User: What surface does this minibinder cover on its target, a trafficking protein particle complex subunit?

Target: MAVCAAIIGKDNSPKYFTCLNPYDELNLQYKVLSSLDVVEEKLNSGTKSGSDIRELYLGMLYSLETHKIYGYVTNTKIKFVIIVDSTNIAIRDNEIRSMFRKLHSIYADYVCNPFHIPGDQITSKSFDERVKNIMTGNA

Starting binder: SDAGLSPAERRQRRRQRLAREKLLWLRQIMRDWRKKKEDASEPPDPADLAFYAEAHAKVVRHFEAAQ

Backbone model:
């Protein structure tokens, strides 16, 4: 179960943010914002190590006493961040990967909608529900 | 121009851009949070205000250091 999910544009502007506990929102927003430094580092240094096709999943960006922060970047440079509680030792890497693939899929469906204005923030309630279902394992 | 920049200069330009983008994002977070408190007719929690002040100071220092 993830406690936070975010979608960040190519220009590093926030496109979407949600968290399960609203009392944690400020702290989790800052953790997402702080993770951009690690995402930028991985995008600019990791790709030079070879001619390998870049995996979209970045893995754990960093770990704190209370939270673990994971990253994923599309080929169009849209960034996804998922935060899990550090006490959730049962969650496995492949479950995080699965959550990102599902987020990527619903994001792609949303932005390909002809009524969506490219670059706009995501404000759809149905999108919110789909993200929450992914975070809690009900997707 | 970026075309004449060394690798170190390009890294500095990326750091400066990122620092600016983070500052704009933090200001948006604060604005949205204050609006939520106003809409709910609730006073801001002092702990949240202290958190924002510290976060803002850190990002500003990084932005200034990147100049």
């Amino acid at each position: 179960m993830a406690v936070c999910a975010a979608i960040i544009g190519k220009d590093n502007s926030p496109k979407y943010f949600t968290c399960l506990n609203p009392y944690d929102e400020l702290n989790l927003q800052y953790k997402v914002l702080s993770s951009l430094d690690v995402v930028e580092e991985k995008l600019n240094s990791g790709t030079k190590s070879g001619s390998d096709i870049r995996e979209l999943y970045l893995g754990m960006l960093y770990s704190l006493e209370t939270h673990k922060i994971y990253g994923y970047v599309t080929n169009t440079k849209i960034k996804f961040v998922i935060i899990v509680d550090s006490t959730n030792i049962a969650i496995r890497d492949n479950e995080i990967r699965s959550m990102f693939r599902k987020l990527h899929s619903i994001y792609a469906d949303y932005v390909c909608n002809p009524f969506h204005i490219p670059g706009d923030q995501i404000t759809s309630k149905s999108f919110d529900e789909r993200v929450k279902n992914i975070m809690t394992g009900n997707a | 121009s970026d075309a004449g920049l060394s690798p170190a200069e390009r890294r500095q330009r990326r750091r400066q851009r990122l620092a600016r983008e983070k500052l704009l994002w933090l200001r948006q977070i604060m604005r949205d949070w204050r609006k939520k408190k106003e809409d709910a007719s609730e006073p801001p929690d002092p702990a949240d205000l202290a958190f924002y002040a510290e976060a803002h100071a850190k990002v500003v220092r990084h932005f200034e250091a990147a100049q």

Model: It covers mainly one face of a target helix. Leu26, Tyr30, Val32, Leu33 and Leu36 form a hydrophobic strip, with acidic Glu25 at one end and Asp37 and Glu40 at the other. Beside it lie the target's Ile8 and a loop running from Asp11 to Pro14. The 67-residue binder lays two helices over this surface. All the structures and binding outcomes here come from computation, not experiment.

User: What happens on swapping the binder's lysine 58 to phenylalanine?

Model: The candidate comes out behind in the prediction. Lys58, on the second helix, only grazes target Tyr30. An aromatic partner might seem to suit that ring, but the candidate cannot be placed reliably, so contacts don't explain the loss. The start remains the running best.

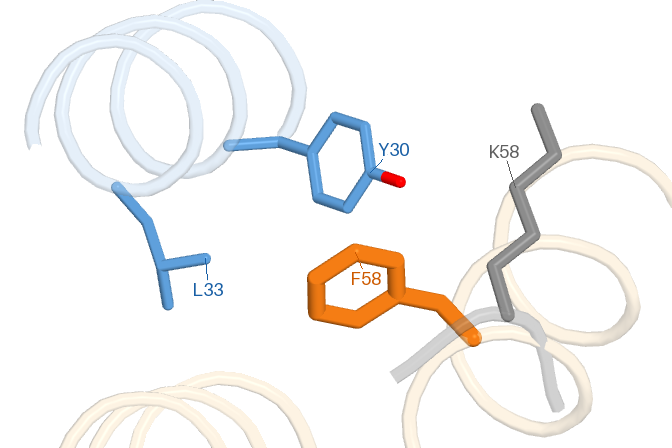
Lysine 58 to phenylalanine, with the old side chain gray, the new one orange, and target Tyr30 and Leu33 blue. Throughout, dashed lines are the polar contacts of just the one model drawn; the discussion ignores those that don't recur across predictions.

User: What about lysine 22 to asparagine with tryptophan 33 to methionine?

Model: Computed binding goes down sharply. On the binder's first helix, Lys22 lies against target Leu33 and forms a salt bridge with Asp37, while Trp33 covers target Leu26. No dependable pose emerges, and either swap could be responsible.

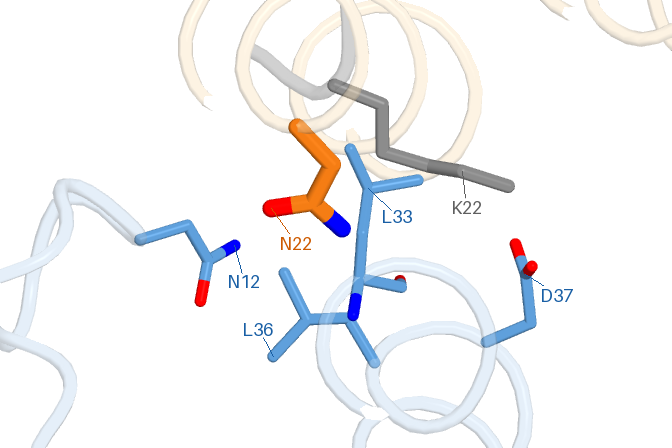
Lysine 22 to asparagine, overlaid on the earlier pose, near target Leu33, Leu36 and Asp37.

User: And lysine 22 to phenylalanine alone?

Model: This is computed to be strongly unfavorable, and the binder's placement is uncertain. Lysine probably suits the spot because it offers a carbon chain to target Leu33 and a positive tip to Asp37. Neither phenylalanine nor asparagine supplies that charge.

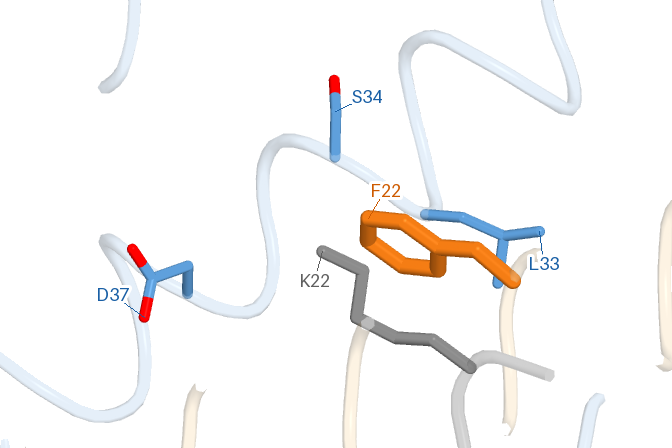
Lysine 22 to phenylalanine, beside target Leu33, Ser34 and Asp37.

User: How about glutamate 21 to lysine with the binder's leucine 26 to methionine?

Model: The pair comes out ahead in the prediction and joins the running best. Glu21 hydrogen-bonds to target Asn12, whereas Lys21 rests against it and makes a salt bridge with Asp11. Met26 brushes target Tyr30 as well as Leu33, and binder Leu18 now reaches target Asn12. The credit can't be divided between the swaps.

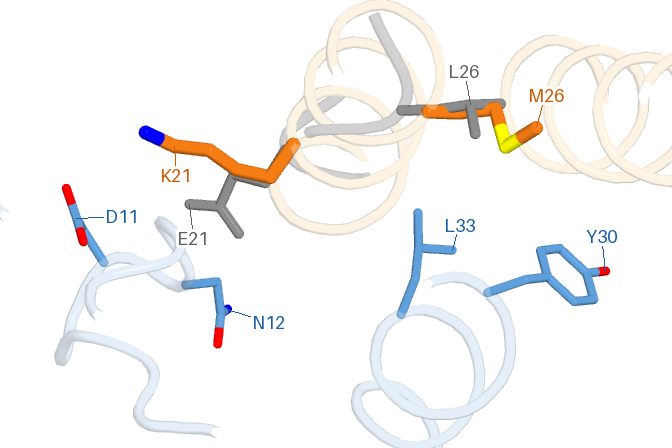
Glutamate 21 to lysine and leucine 26 to methionine, with target Asp11, Asn12, Tyr30 and Leu33.

User: What does tryptophan 25 to valine do?

Model: It puts the candidate far behind in the prediction. Trp25, on the first helix, spans target Ile8, Pro14, Val32, Leu33 and Leu36 and hydrogen-bonds to Gln29. Valine reaches only Pro14 and Leu33. The binder shifts, bringing its Val59 onto target Tyr30 but losing contacts through its Lys21, Lys22 and Phe51. Valine is likely too small for this broad hydrophobic patch.

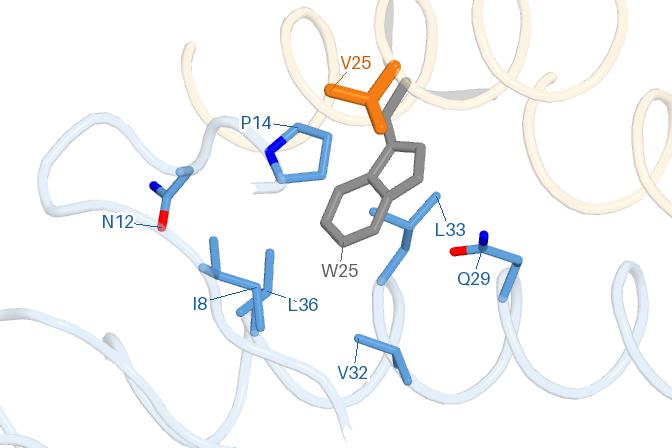
Tryptophan 25 to valine, among target Ile8, Pro14, Val32, Leu33 and Leu36.

User: And arginine 14 to leucine?

Model: Computed binding goes down. In the running best, Arg14 leans on target Asn44, which leucine scarcely reaches, and binder Trp25 also loses its hydrogen bond to target Gln29. A hydrophobic side chain may be a poor match for this polar end of the site.

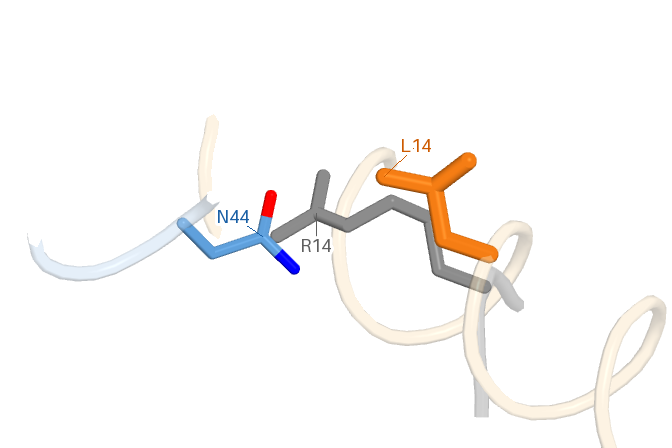
Arginine 14 to leucine, next to target Asn44.

User: How does tyrosine 52 to leucine fare?

Model: Computed binding goes up by a wide margin, and Leu52 enters the running best. Both side chains sit on the second helix against target Leu26, and binder Trp25 loses its hydrogen bond to target Gln29, so the contacts don't explain the gain. Leucine may simply fit more comfortably than the larger ring.

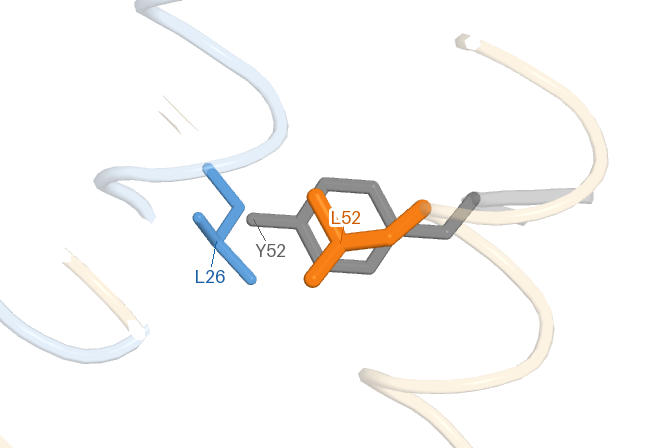
Tyrosine 52 to leucine, next to target Leu26.

User: What if lysine 21 goes back to glutamate?

Model: The prediction is about level, so Lys21 stays. Glutamate trades the salt bridge with target Asp11 for a hydrogen bond to Asn12, while binder Leu18 loses touch with that asparagine. The salt bridge therefore seems to add little here.

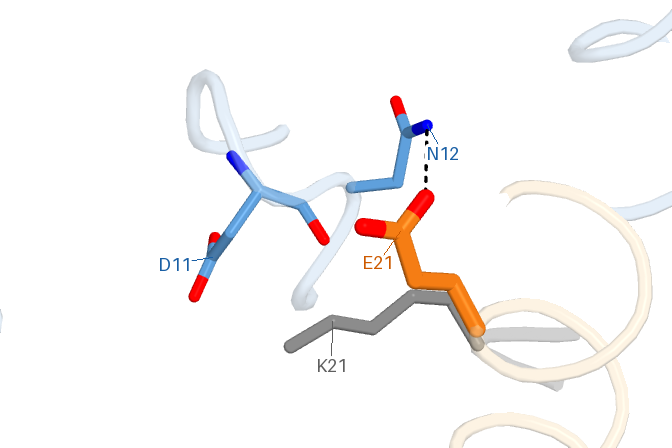
Lysine 21 to glutamate, beside target Asp11 and Asn12.

User: And histidine 62 to glutamate?

Model: Computed binding hardly moves, and His62 is kept. This second-helix residue hydrogen-bonds to target Asp37, while glutamate puts a negative charge near it. The expected penalty doesn't appear, perhaps because the position is peripheral.

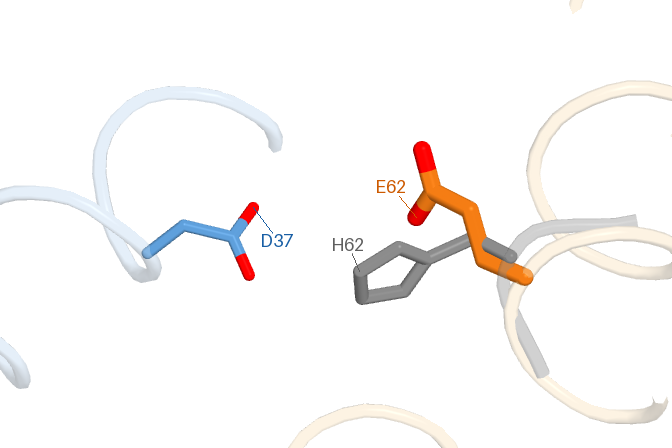
Histidine 62 to glutamate, near target Asp37.

User: What about arginine 14 to asparagine, leucine 18 to valine and aspartate 48 to glutamate together?

Model: They roughly tie with the running best in the prediction and aren't carried forward. Asn14 hydrogen-bonds to target Glu40 in place of arginine's contact with Asn44. Val18 still meets target Leu36, Asp37 and Glu40, though not Asn12, and Glu48 stays against target Leu26. Much of the packing survives, which may explain the tie, although opposing effects could cancel.

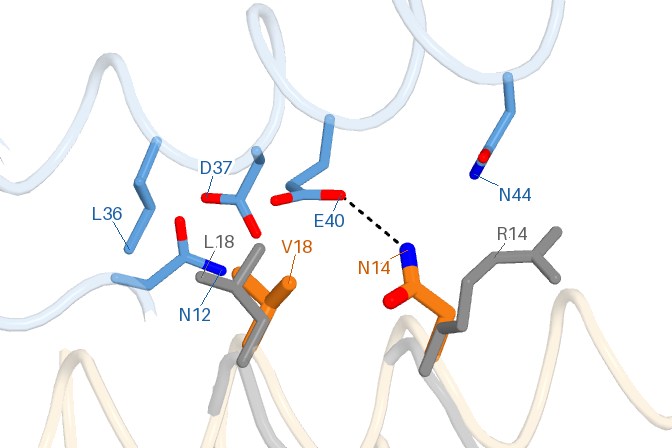
Leucine 18 to valine and arginine 14 to asparagine, with target Leu36, Asp37, Glu40 and Asn44.

User: How about aspartate 48 to valine with phenylalanine 51 to leucine?

Model: That combination is computed to be highly unfavorable. Phe51, on the second helix, covers target Leu26, Asn27 and Tyr30, but leucine finds no lasting contact, and Val48 only skims target Leu26. Binder His62 also loses its hydrogen bond, while Trp25 regains its own. Losing the ring is a plausible cause, though it isn't isolated.

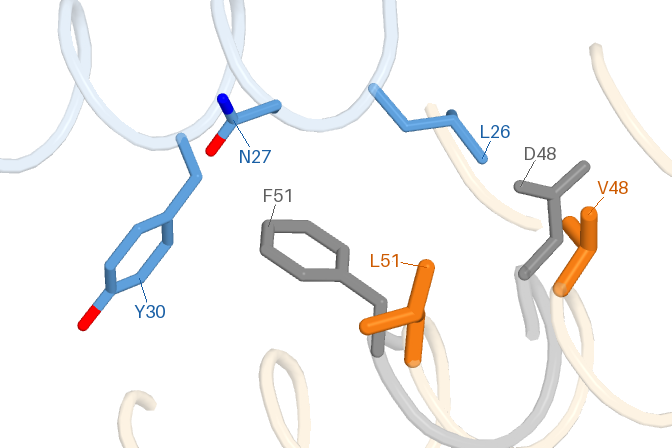
Phenylalanine 51 to leucine and aspartate 48 to valine, with target Leu26, Asn27 and Tyr30.

User: And isoleucine 29 to histidine?

Model: The candidate falls far behind in the prediction. Ile29, on the first helix, rests against target Gln29, and with histidine there is no trustworthy pose to inspect. A polar ring may fit badly in a space that suits a branched hydrocarbon.

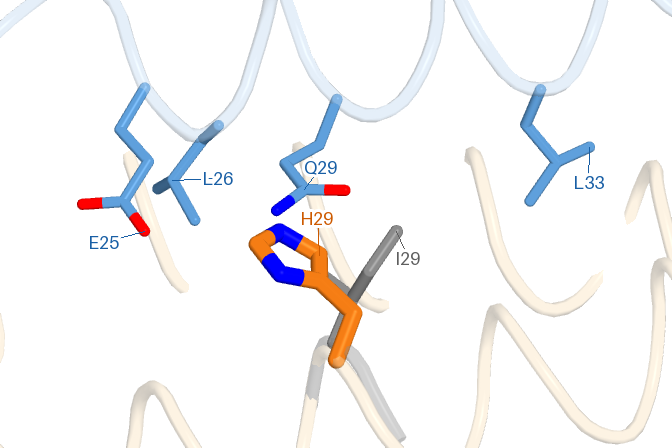
Isoleucine 29 to histidine, near target Glu25, Leu26, Gln29 and Leu33.

User: What comes of lysine 21 to alanine, tryptophan 25 to phenylalanine and tryptophan 33 to tyrosine?

Model: Together they are computed to be favorable, and all three pass into the running best. Phe25 keeps target Ile8, Pro14, Leu33 and Leu36, giving up Val32. Tyr33 still covers target Leu26, and binder Gln28 gains target Pro14. Ala21 loses the salt bridge to target Asp11, and binder Leu18 and His62 lose their links to target Asn12 and Asp37, respectively. Smaller rings may settle better, but no single swap can take the credit.

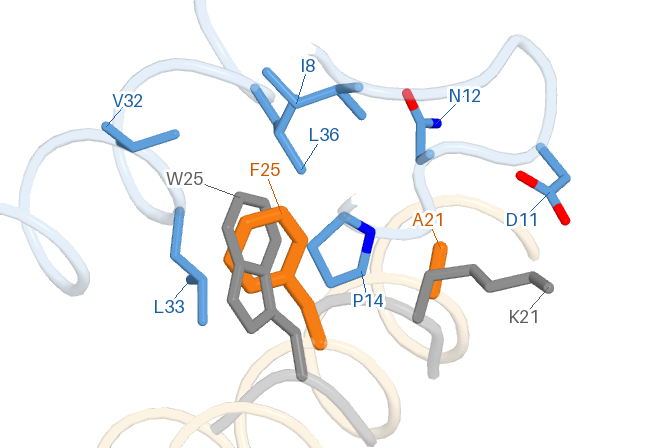
Tryptophan 25 to phenylalanine and lysine 21 to alanine, with target Ile8, Asp11, Pro14, Leu33 and Leu36.

User: And aspartate 48 to serine?

Model: Computed binding is essentially unchanged, so Asp48 remains. Aspartate lies against target Leu26 and serine hardly reaches it, suggesting that this contact matters little. That also points toward binder Phe51 in the earlier loss involving both positions.

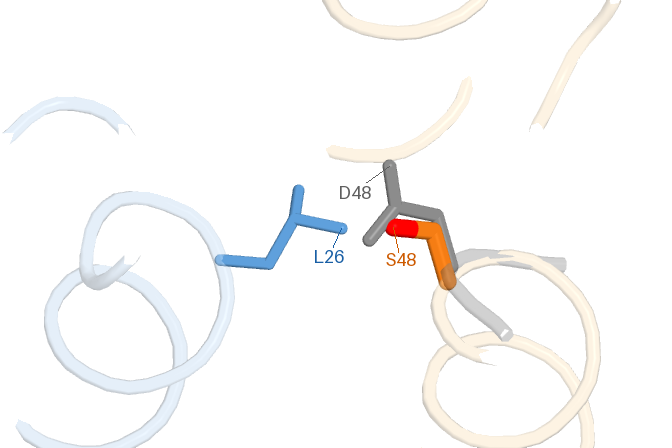
Aspartate 48 to serine, beside target Leu26.

User: What about isoleucine 29 to phenylalanine with phenylalanine 51 to aspartate?

Model: Computed binding goes down steeply, with no reliable placement of the binder. Phenylalanine may crowd the space by target Gln29, while aspartate puts a charge where a ring covered target Leu26 and Tyr30. Either could account for the drop.

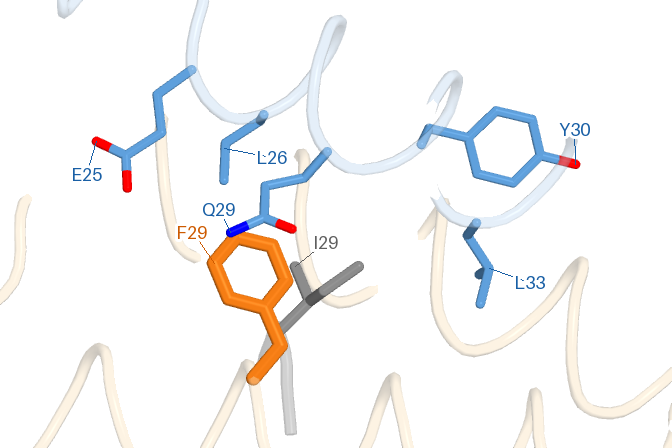
Isoleucine 29 to phenylalanine, near target Leu26, Gln29, Tyr30 and Leu33.

User: How do arginine 14 to lysine, leucine 18 to proline and leucine 52 to methionine fare?

Model: They come out behind in the prediction. Lys14 lets go of target Asn44, and Pro18 loses leucine's hold on target Leu36, Asp37 and Glu40, while Met52 still meets target Leu26. Proline lacks the backbone hydrogen that a helix uses for bonding, making it a likely but unproven cause.

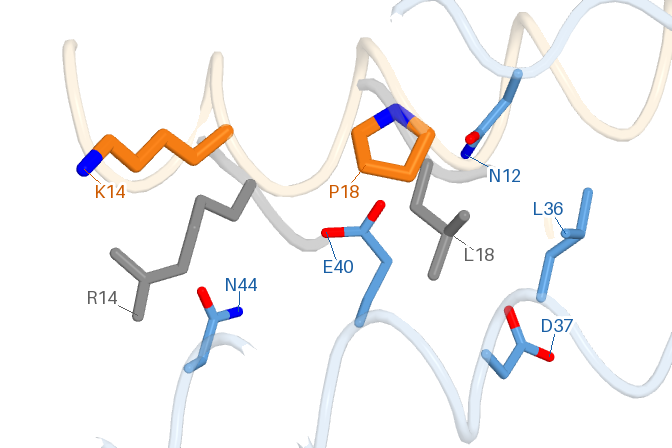
Leucine 18 to proline and arginine 14 to lysine, with target Leu36, Asp37, Glu40 and Asn44.

User: What does histidine 62 to glutamate do in the current running best?

Model: It is again computed to be about neutral and isn't kept. His62 now makes only glancing contact with target Asp37, and glutamate's like charge nearby seems to be tolerated.

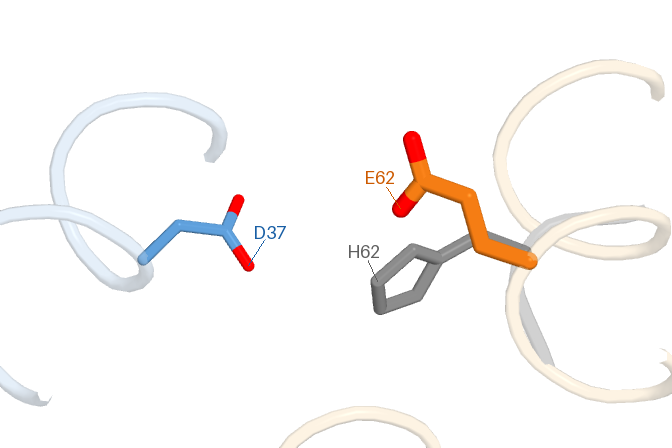
Histidine 62 to glutamate, beside target Asp37.

User: And arginine 14 to glutamate, leucine 18 to glutamine and leucine 52 to glutamine?

Model: The set is computed to be unfavorable. Glu14 brings a negative charge near target Glu40. Gln18 hydrogen-bonds to that residue but leaves target Leu36 and Asp37, and Gln52 stays on target Leu26. Binder Lys22 also loses its packing against target Asp37, as does Phe25 against target Ile8. Repulsion and poorer hydrophobic cover may both contribute.

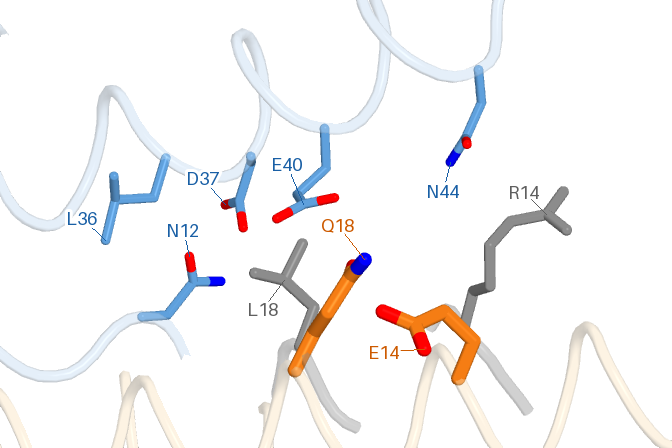
Leucine 18 to glutamine and arginine 14 to glutamate, with target Leu36, Asp37, Glu40 and Asn44.

User: Which candidate is best overall?

Model: The one carrying Ala21, Phe25, Met26, Tyr33 and Leu52. It comes out far ahead of the start in the prediction, with a confidently modelled interface.

Its sequence: SDAGLSPAERRQRRRQRLARAKLLFMRQIMRDYRKKKEDASEPPDPADLAFLAEAHAKVVRHFEAAQ

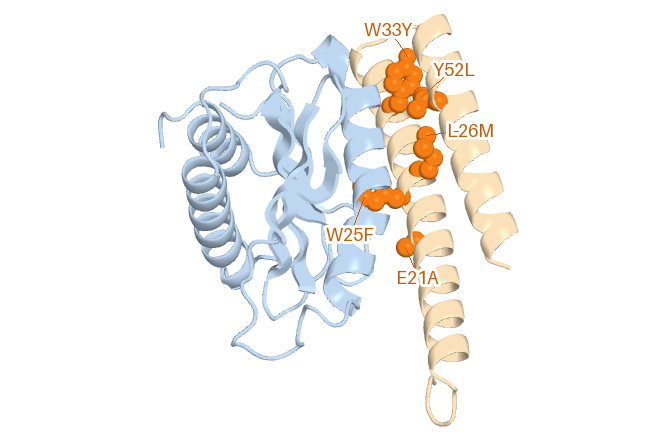
The whole final complex, with the target pale blue, the binder pale orange and side chains that differ from the start as orange spheres.

User: So what does this target want from a binder?

Model: The predictions favor well-fitted hydrophobic cover along the target helix. On the binder's first helix, that means an aromatic ring at 25 spanning target Ile8, Pro14, Leu33 and Leu36, isoleucine at 29 against target Gln29, and lysine at 22 pairing with target Asp37. An aliphatic residue at 18 and an aromatic one at 33 also appear suitable, though both are judged only from combined swaps.

On the second helix, they favor leucine over tyrosine at 52, against target Leu26, and probably phenylalanine at 51, across target Leu26 and Tyr30. Binder positions 21, 48 and 62 are more forgiving.

The predictions argue against shrinking binder position 25 to valine, removing the charge at 22, putting rings at 29 or phenylalanine at 58, and placing leucine at 14. Less certainly, they disfavor losing the ring at 51, proline or glutamine at 18, and an acid at 14 beside target Glu40.